Interviewer: The target is a LysR family transcriptional regulator from Gammaproteobacteria, possibly just one domain: MNLTIRQFRAFLAVADLRSFTAASKYLCITQGAVSGLINEMESQMEVSLFDRTSRVVKLSPDGEKFLPAAMRVVEEFQRAENYARDLKEIKKSLVRVVGAPQPIDRKSV

The starting binder is a nanobody, numbered sequentially along its chain: QVQLVESGGGLVQAGDSLRLSCAASGRTSSVYAMAWFRQAPGKEREFVAAIGLILLIEYYADSVRGRFTISKDNAKNTVNLRMNSLKSEDTAIYYCAAGGDSDDNDLYSERAYDYWGQGTQVTVSS

Predicted structure:
């Protein structure tokens, strides 16, 4: 099983917006791409995450059970990305601690 | 089986602010959206604001856009409605609603919501 963050994000968008079209606009990808991400996710899990029998897109029973785990994955992924950005900012701050005697050049003048 | 408890209603002057809170309890794992509706005397109940609990997308009636803010707080399945610049026409009973099992995805419609609170009175004197 090899689920991707893109699949998780597509799942959450369709679950929240209850529309593949609305989810595609939110994610800035085509509706076909959203559908493909969901179909691949369902294929790997061997379950249906959505009940497609009604006019409204809604979670299947398995989709409802999976939702909390999917939300945690996306939340933790976002936290990791935020931490990575903080590491980048820490490196910028450490340049000032090195204590260079002149800002640019010690000898050229 | 979701129970909704509203709080924060009261009597205020026009131009004032209020914050309403709604706490959800029970089988909240299936709740994907929460909303506020209001009913003024002699009128039909009308949509005020909603929030999707997965992506936190906010929805507002035109009459309150820019004045009211719906948000989810740090407590899971608890939402707030901050009401600024209150007008006498905002006087109503405010109801919290939660959507879990409905086949209607129109969050502006009462039909999207399966669970309702008892309501809290907001009175704005001019």
């Amino acid at each position: 099983m090899n689920l991707t963050i893109r699949q998780f994000r597509a799942f959450l968008a369709v679950a929240d917006l209850r529309s593949f079209t609305a989810a595609s606009k939110y994610l800035c990808i085509t509706q076909g791409a959203v559908s493909g991400l969901i179909n691949e996710m369902e294929s790997q899990m061997e379950v249906s995450l959505f009940d497609r029998t009604s006019r409204v897109v809604k979670l299947s029973p398995d989709g409802e059970k999976f939702l909390p785990a999917a939300m945690r994955v996306v939340e933790e992924f976002q936290r990791a990305e935020n931490y990575a950005r903080d590491l980048k900012e820490i490196k910028k701050s450490l340049v000032r601690v090195v204590g260079a005697p002149q800002p640019i050049d010690r000898k050229s003048v | 089986q979701v129970q909704l408890v509203e709080s924060g209603g009261g009597l205020v002057q026009a131009g004032d602010s209020l914050r309403l809170s709604c706490a959800a309890s029970g089988r909240t794992s299936s709740v994907y959206a929460m909303a506020w509706f209001r009913q003024a005397p002699g009128k039909e109940r009308e949509f005020v604001a909603a929030i999707g609990l997965i992506l936190l997308i906010e929805y507002y009636a035109d009459s309150v856009r820019g004045r009211f803010t719906i948000s989810k707080d740090n407590a899971k399945n608890t939402v707030n409605l901050r009401m600024n610049s209150l007008k006498s026409e905002d006087t109503a009973i405010y109801y919290c609603a939660a959507g879990g099992d409905s086949d209607d995805n129109d969050l502006y419609s009462e039909r999207a919501y399966d669970y309702w609170g008892q309501g809290t009175q907001v009175t704005v004197s001019s």

Where do they meet?

Designer: All structures and binding effects here are computed predictions, not measurements. The binder's CDR2 loop covers a largely hydrophobic helical patch, including target L12, Y26, L67 and M71, beside the acidic D16. CDR1 and CDR3 converge on target loop residue R18, and CDR3 also reaches target V56 and K58.

Interviewer: In CDR3, N105 lies against target R18 and V56 and hydrogen-bonds to R18's backbone. Is the effect of N105D on affinity positive, negative or null?

Designer: Strongly negative, in the prediction. No reliable pose emerges. Aspartate lacks the amide's hydrogen-bond donor, which the target backbone may need.

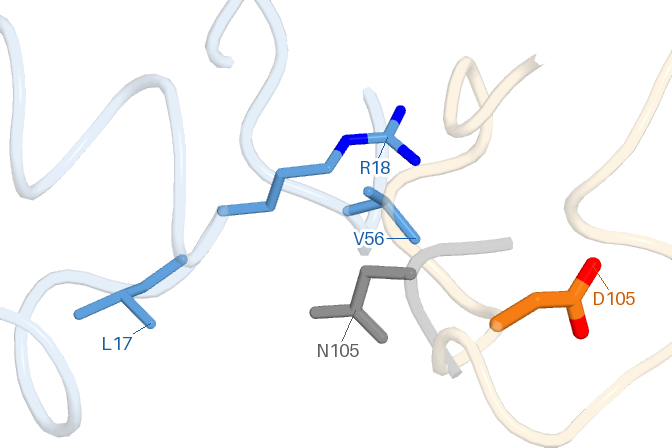
N105D overlaid on the earlier pose, with the old side chain gray, the new orange, and target L17, R18 and V56 blue. In every panel, a dashed line is a polar contact in that particular model; the text follows the consensus of the predictions, so the two can differ.

Interviewer: In CDR2, I54 nestles among target L12, A15, D16, L67 and M71. Does I54T bind less or more avidly?

Designer: Far less avidly, as modelled, with no dependable placement. Threonine is probably too small and polar for this patch.

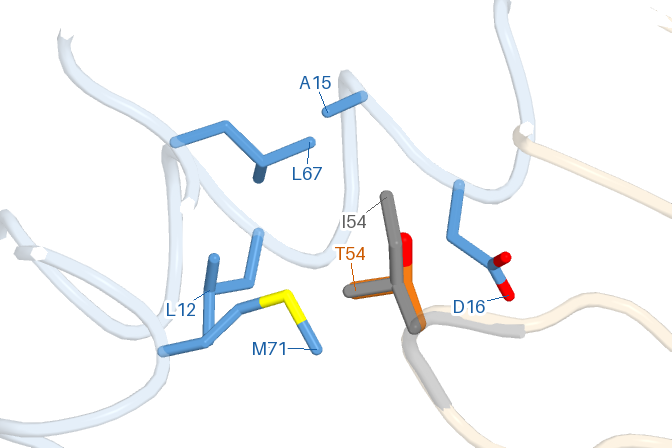
I54T overlaid on the earlier pose, with target L12, A15, D16, L67 and M71.

Interviewer: CDR3's D103 forms a salt bridge with target K58. Would you expect D103F to help engagement?

Designer: No, it should hinder it. The pose becomes uncertain, plausibly because a bulky, neutral ring replaces lysine's charge partner.

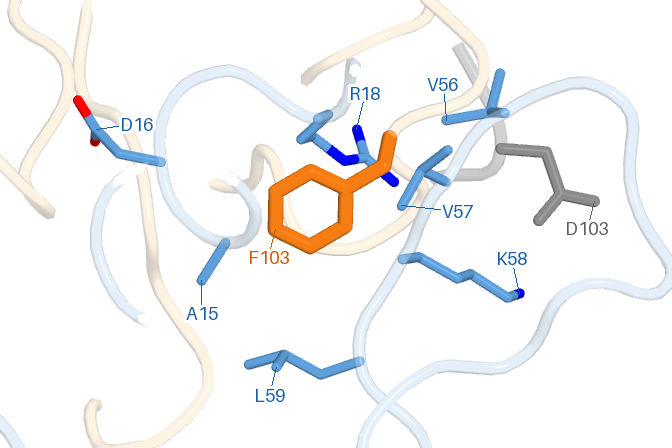
D103F overlaid on the earlier pose, with target A15, D16, R18 and V56 through L59.

Interviewer: CDR2's L55 rests against target A13, D16 and Y26. Does L55F impair binding?

Designer: No, predicted binding stays about level. The binder sits differently, with the ring on target A15, D16, L67 and M71, perhaps trading one hydrophobic fit for another. The starting design remains the running best.

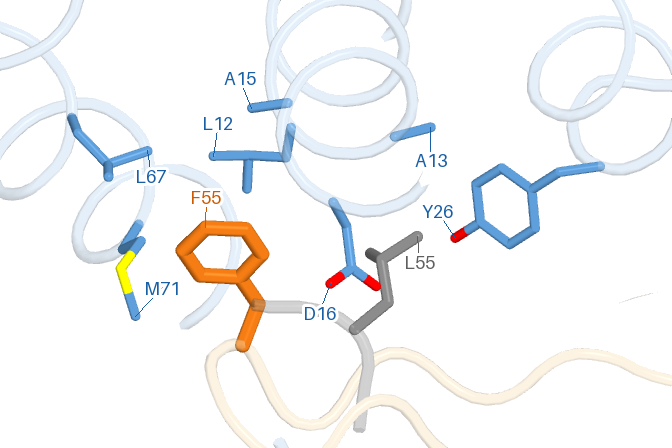
L55F with target L12, A13, A15, D16, Y26, L67 and M71.

Interviewer: CDR3's D104 makes a backbone hydrogen bond to target R18. Is D104E likely to hurt?

Designer: No, it should actually help, and it joins the running best. That bond persists and binder N105 gains a hydrogen bond to target R18, though binder I57 leaves target L17. The longer acid may let the loop settle better.

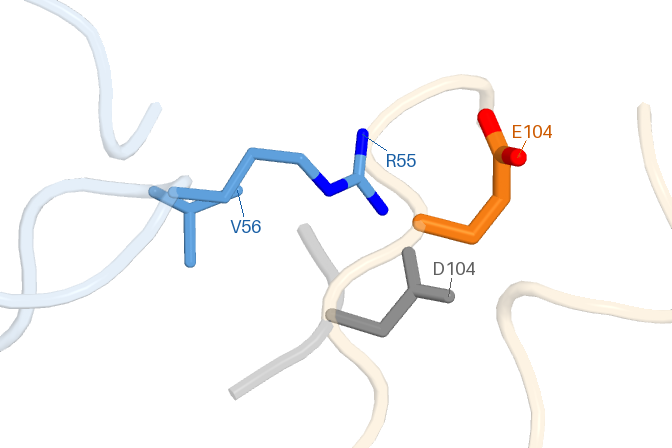
D104E with target R55 and V56.

Interviewer: CDR2's L53 grazes target D16 and M71, while binder D103 pairs with target K58. How does L53D+D103N affect recognition?

Designer: Predicted recognition suffers badly. D53 only brushes target D16, N103 holds K58 by an ordinary hydrogen bond, and binder N105 loses its new bond. Repulsion between acids or the missing salt bridge could be responsible, but neither is isolated.

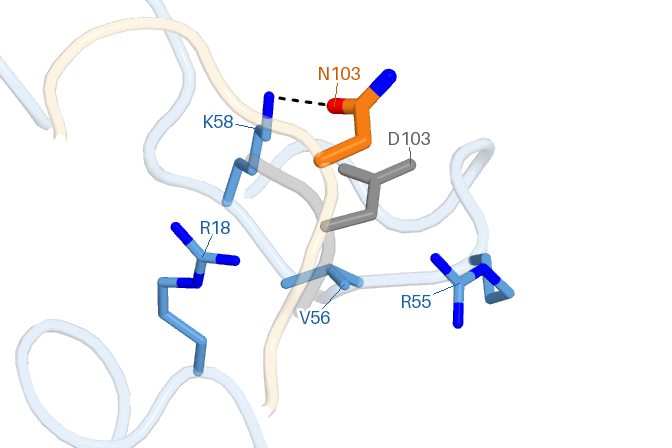
D103N with target R18, R55, V56 and K58.

Interviewer: What sign does the effect of D103S take, replacing that same partner of target K58?

Designer: Negative, as computed. Serine merely skims target V56. Binder E104 and N105 lose hydrogen bonds to target R18, although binder G100 gains one. The salt bridge may help position the whole loop.

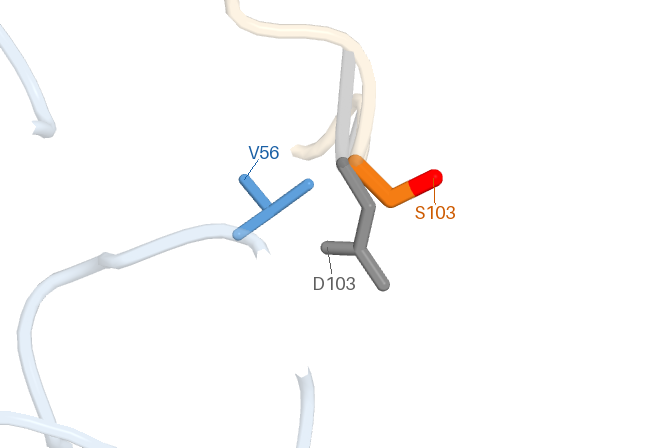
D103S with target V56, the earlier binder overlaid on the new pose.

Interviewer: Back to binder L53, on the fringe of target D16 and M71. Does L53K bind less or more avidly than the running best?

Designer: About equally, by prediction, so it isn't kept. K53 makes a backbone hydrogen bond to target D16 but no salt bridge, so its charge seems to go unused.

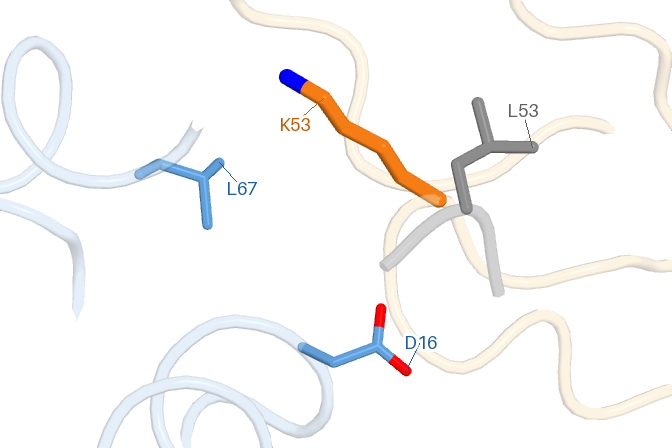
L53K with target D16 and L67.

Interviewer: CDR1's Y32 leans on and hydrogen-bonds to target R18, and binder L55 contacts target L12, A13, D16 and Y26. Should Y32Q+L55F help engagement?

Designer: No, I expect it to hinder. Q32 scarcely reaches R18, and the pose shifts. F55 moves onto target A15, D16, L67 and M71, and binder I54 loses contacts while I57 and Y59 gain some. L55F alone is neutral in the starting design, which casts suspicion on Y32Q without settling it.

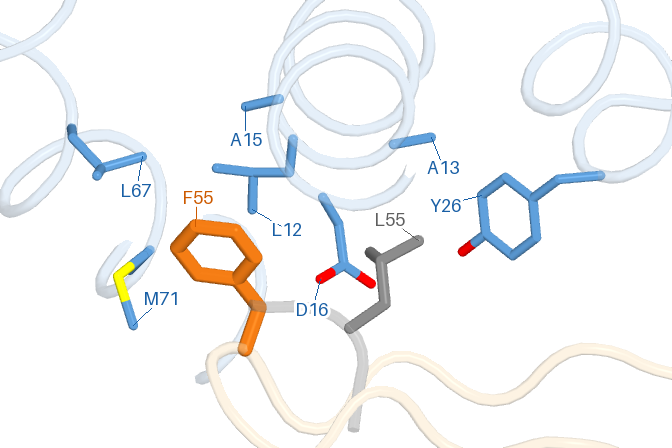
L55F with target L12, A13, A15, D16, Y26, L67 and M71.

Interviewer: Binder N105 now bonds to target R18 and the backbone of L17 and R18, and touches V56. Does N105D impair binding alongside E104?

Designer: Yes, predicted binding is severely impaired, again without a trustworthy pose. The amide still appears necessary.

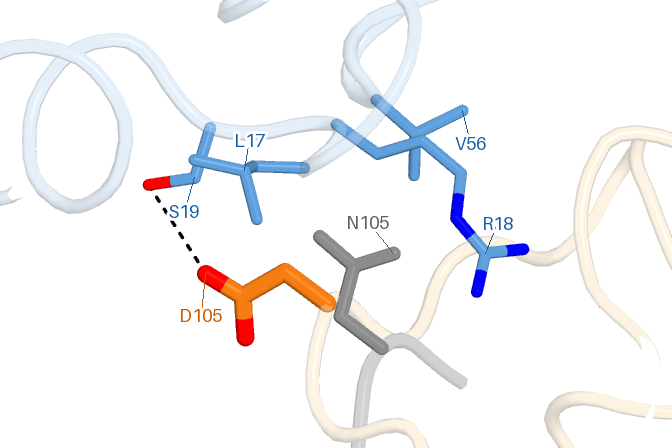
N105D with target L17, R18, S19 and V56.

Interviewer: Binder E104 holds target R18 through a backbone hydrogen bond. Is E104L likely to hurt?

Designer: Yes, it likely hurts greatly, leaving no convincing pose. A backbone contact doesn't explain that, though an acid may suit the nearby target arginines better than leucine does.

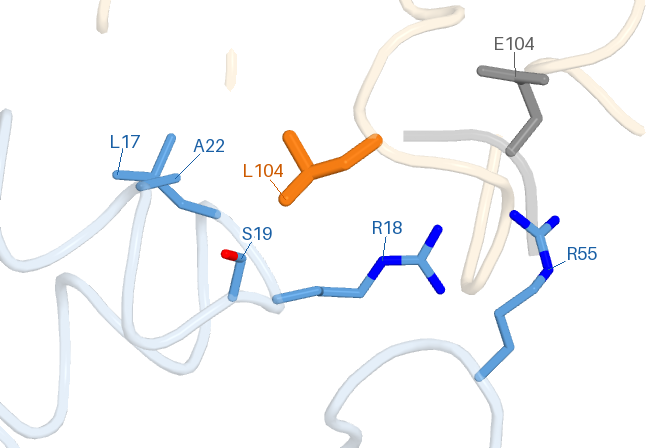
E104L overlaid on the earlier pose, with target L17, R18, S19, A22 and R55.

Interviewer: CDR2's G52 hardly meets target D16. What does G52L do to recognition?

Designer: Predicted recognition improves, and the substitution is carried forward. Leucine presses against target D16 and L17, apparently filling space that glycine leaves empty, although binder L55 loses target L12.

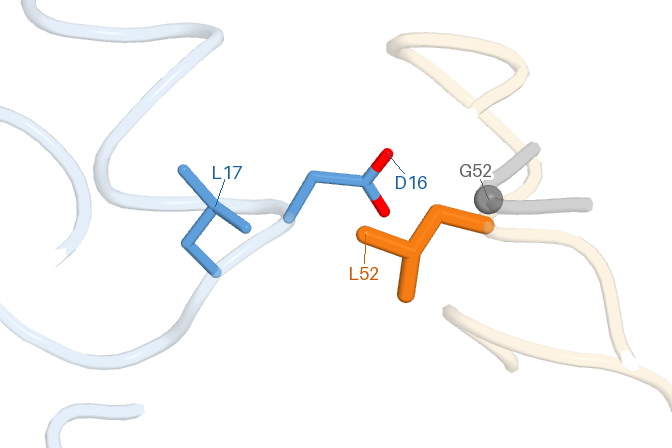
G52L with target D16 and L17.

Interviewer: CDR3's D101 has a backbone hydrogen bond to target K58. Is D101N positive, negative or null for affinity?

Designer: Essentially null, as modelled, so D101 stays. Asparagine keeps that bond and adds another to K58, perhaps just offsetting the lost charge attraction.

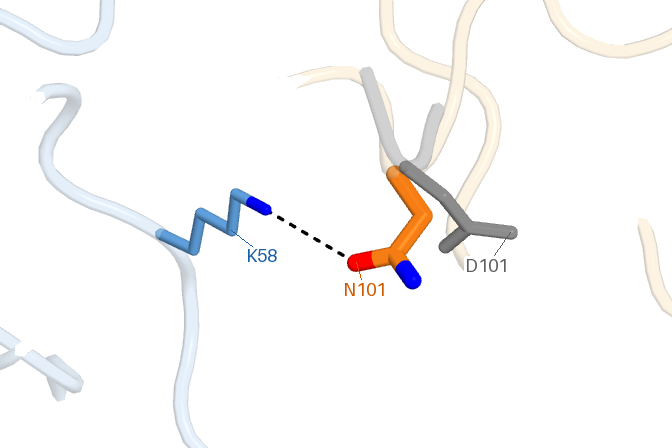
D101N with target K58.

Interviewer: CDR1's S30 brushes target E64, and binder L52 lies on target D16 and L17. Does the S30H+L52Y candidate bind less or more avidly?

Designer: More avidly, by prediction, and both substitutions enter the running best. Each keeps the same partners. Tyrosine may cover them more fully, but neither change can be credited alone.

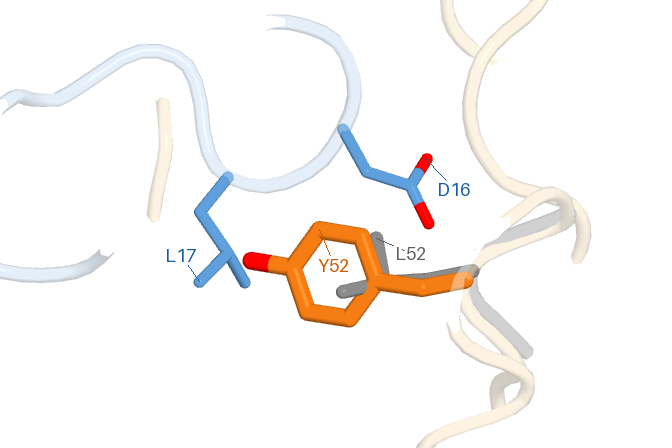
L52Y with target D16 and L17.

Interviewer: Binder H30 grazes target E64, while binder N105 bonds to target R18 and L17's backbone and touches V56. Would you expect H30T+N105D to help?

Designer: No, it should hinder engagement greatly. T30 remains marginal, and D105 swaps those contacts for a salt bridge with target R55. Given its results alone, N105D is the likelier cause, and a new charge pair apparently cannot compensate.

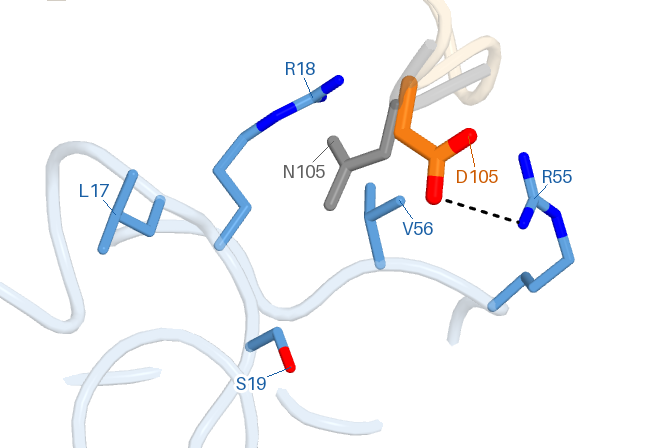
N105D with target L17, R18, S19, R55 and V56.

Interviewer: Binder Y32 still supports and hydrogen-bonds to target R18. Does Y32S impair binding?

Designer: Yes, heavily, in the prediction. Serine only skims target D16 and R18. Binder H30 and D101 pick up R18, but S29, D101 and S102 lose hydrogen bonds to the target. The ring probably holds the arginine in place for its other partners.

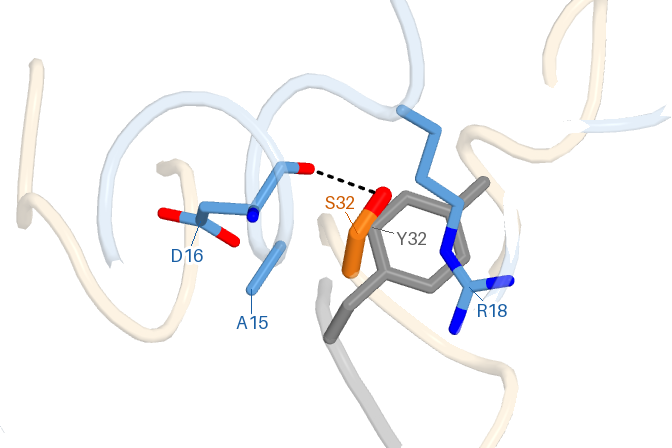
Y32S with target A15, D16 and R18.

Interviewer: Binder L55 now contacts target A13, D16, L17 and Y26, with a backbone bond to D16. Is L55M likely to hurt?

Designer: Yes, the predicted loss is large. Methionine keeps most contacts, exchanging target L17 for L12. That hardly explains the size, though a flexible, unbranched chain may fit less snugly.

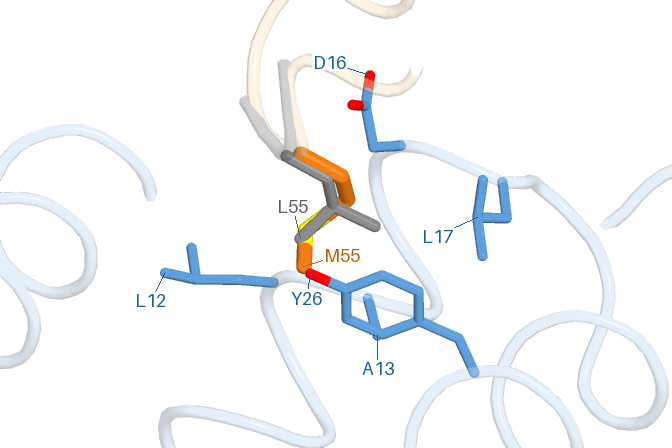
L55M with target L12, A13, D16, L17 and Y26.

Interviewer: CDR2's L56 has only glancing contact with target D16. How does L56I affect recognition?

Designer: Modelled recognition suffers sharply. Isoleucine is just as peripheral, so the contacts offer no explanation. Branching nearer the backbone might disturb the loop's shape.

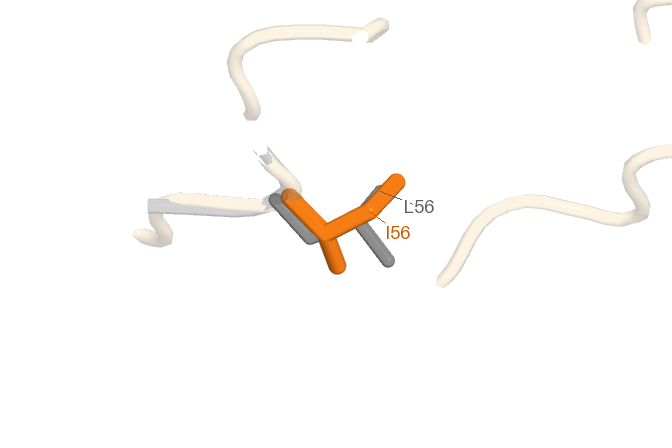
L56I, with no target residue close enough to draw.

Interviewer: Take binder L55 again, against target A13, D16, L17 and Y26. Is L55K positive, negative or null?

Designer: Strongly negative for predicted affinity, with no credible pose. Burying a charge in this mostly hydrophobic spot probably costs more than target D16 can repay.

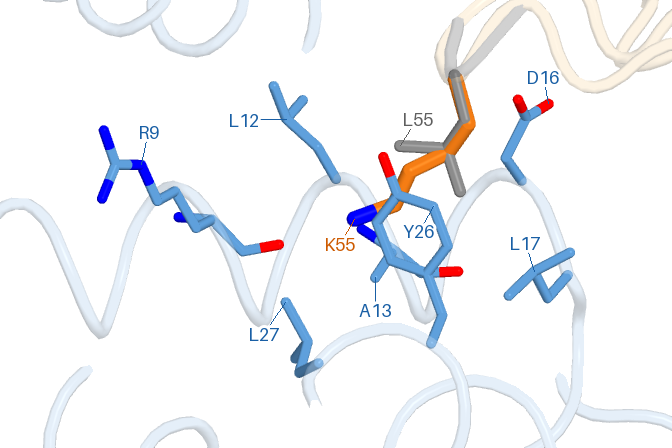
L55K overlaid on the earlier pose, with target R9, L12, A13, D16, L17, Y26 and L27.

Interviewer: Which candidate is best overall?

Designer: S30H+G52Y+D104E, predicted to bind far better than the start, with a confidently modelled interface: QVQLVESGGGLVQAGDSLRLSCAASGRTSHVYAMAWFRQAPGKEREFVAAIYLILLIEYYADSVRGRFTISKDNAKNTVNLRMNSLKSEDTAIYYCAAGGDSDENDLYSERAYDYWGQGTQVTVSS

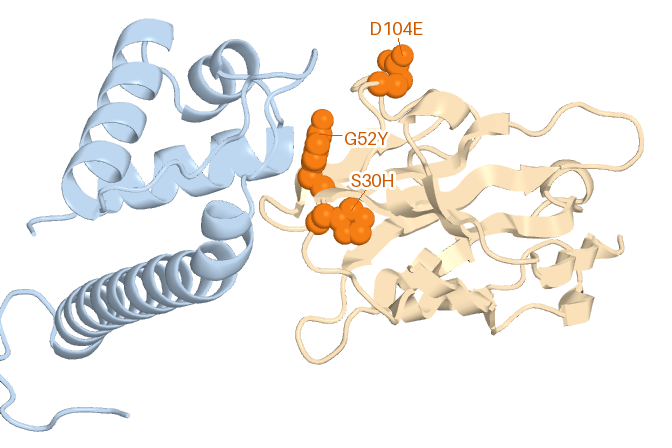
The final complex, with the target pale blue, the binder pale orange and side chains that differ from the start as orange spheres.

Interviewer: So what does this target want from a binder?

Designer: On the helices, the predictions favor branched hydrophobic residues in CDR2: I54 against target L12 and L67, and L55 against target A13, L17 and Y26. They also favor a large side chain at binder 52, leucine or tyrosine, covering target D16 and L17.

Around target R18, they favor tyrosine at binder 32, asparagine at 105 and an acid at 104, preferably glutamate. Aspartate at binder 103 supplies the salt bridge to target K58.

They argue against shrinking binder Y32, putting a small polar residue at 54 or lysine at 55, removing the acids at 103 or 104, and introducing aspartate at 105. Even conservative changes in CDR2 deserve caution, since L55M and L56I both carry large predicted costs.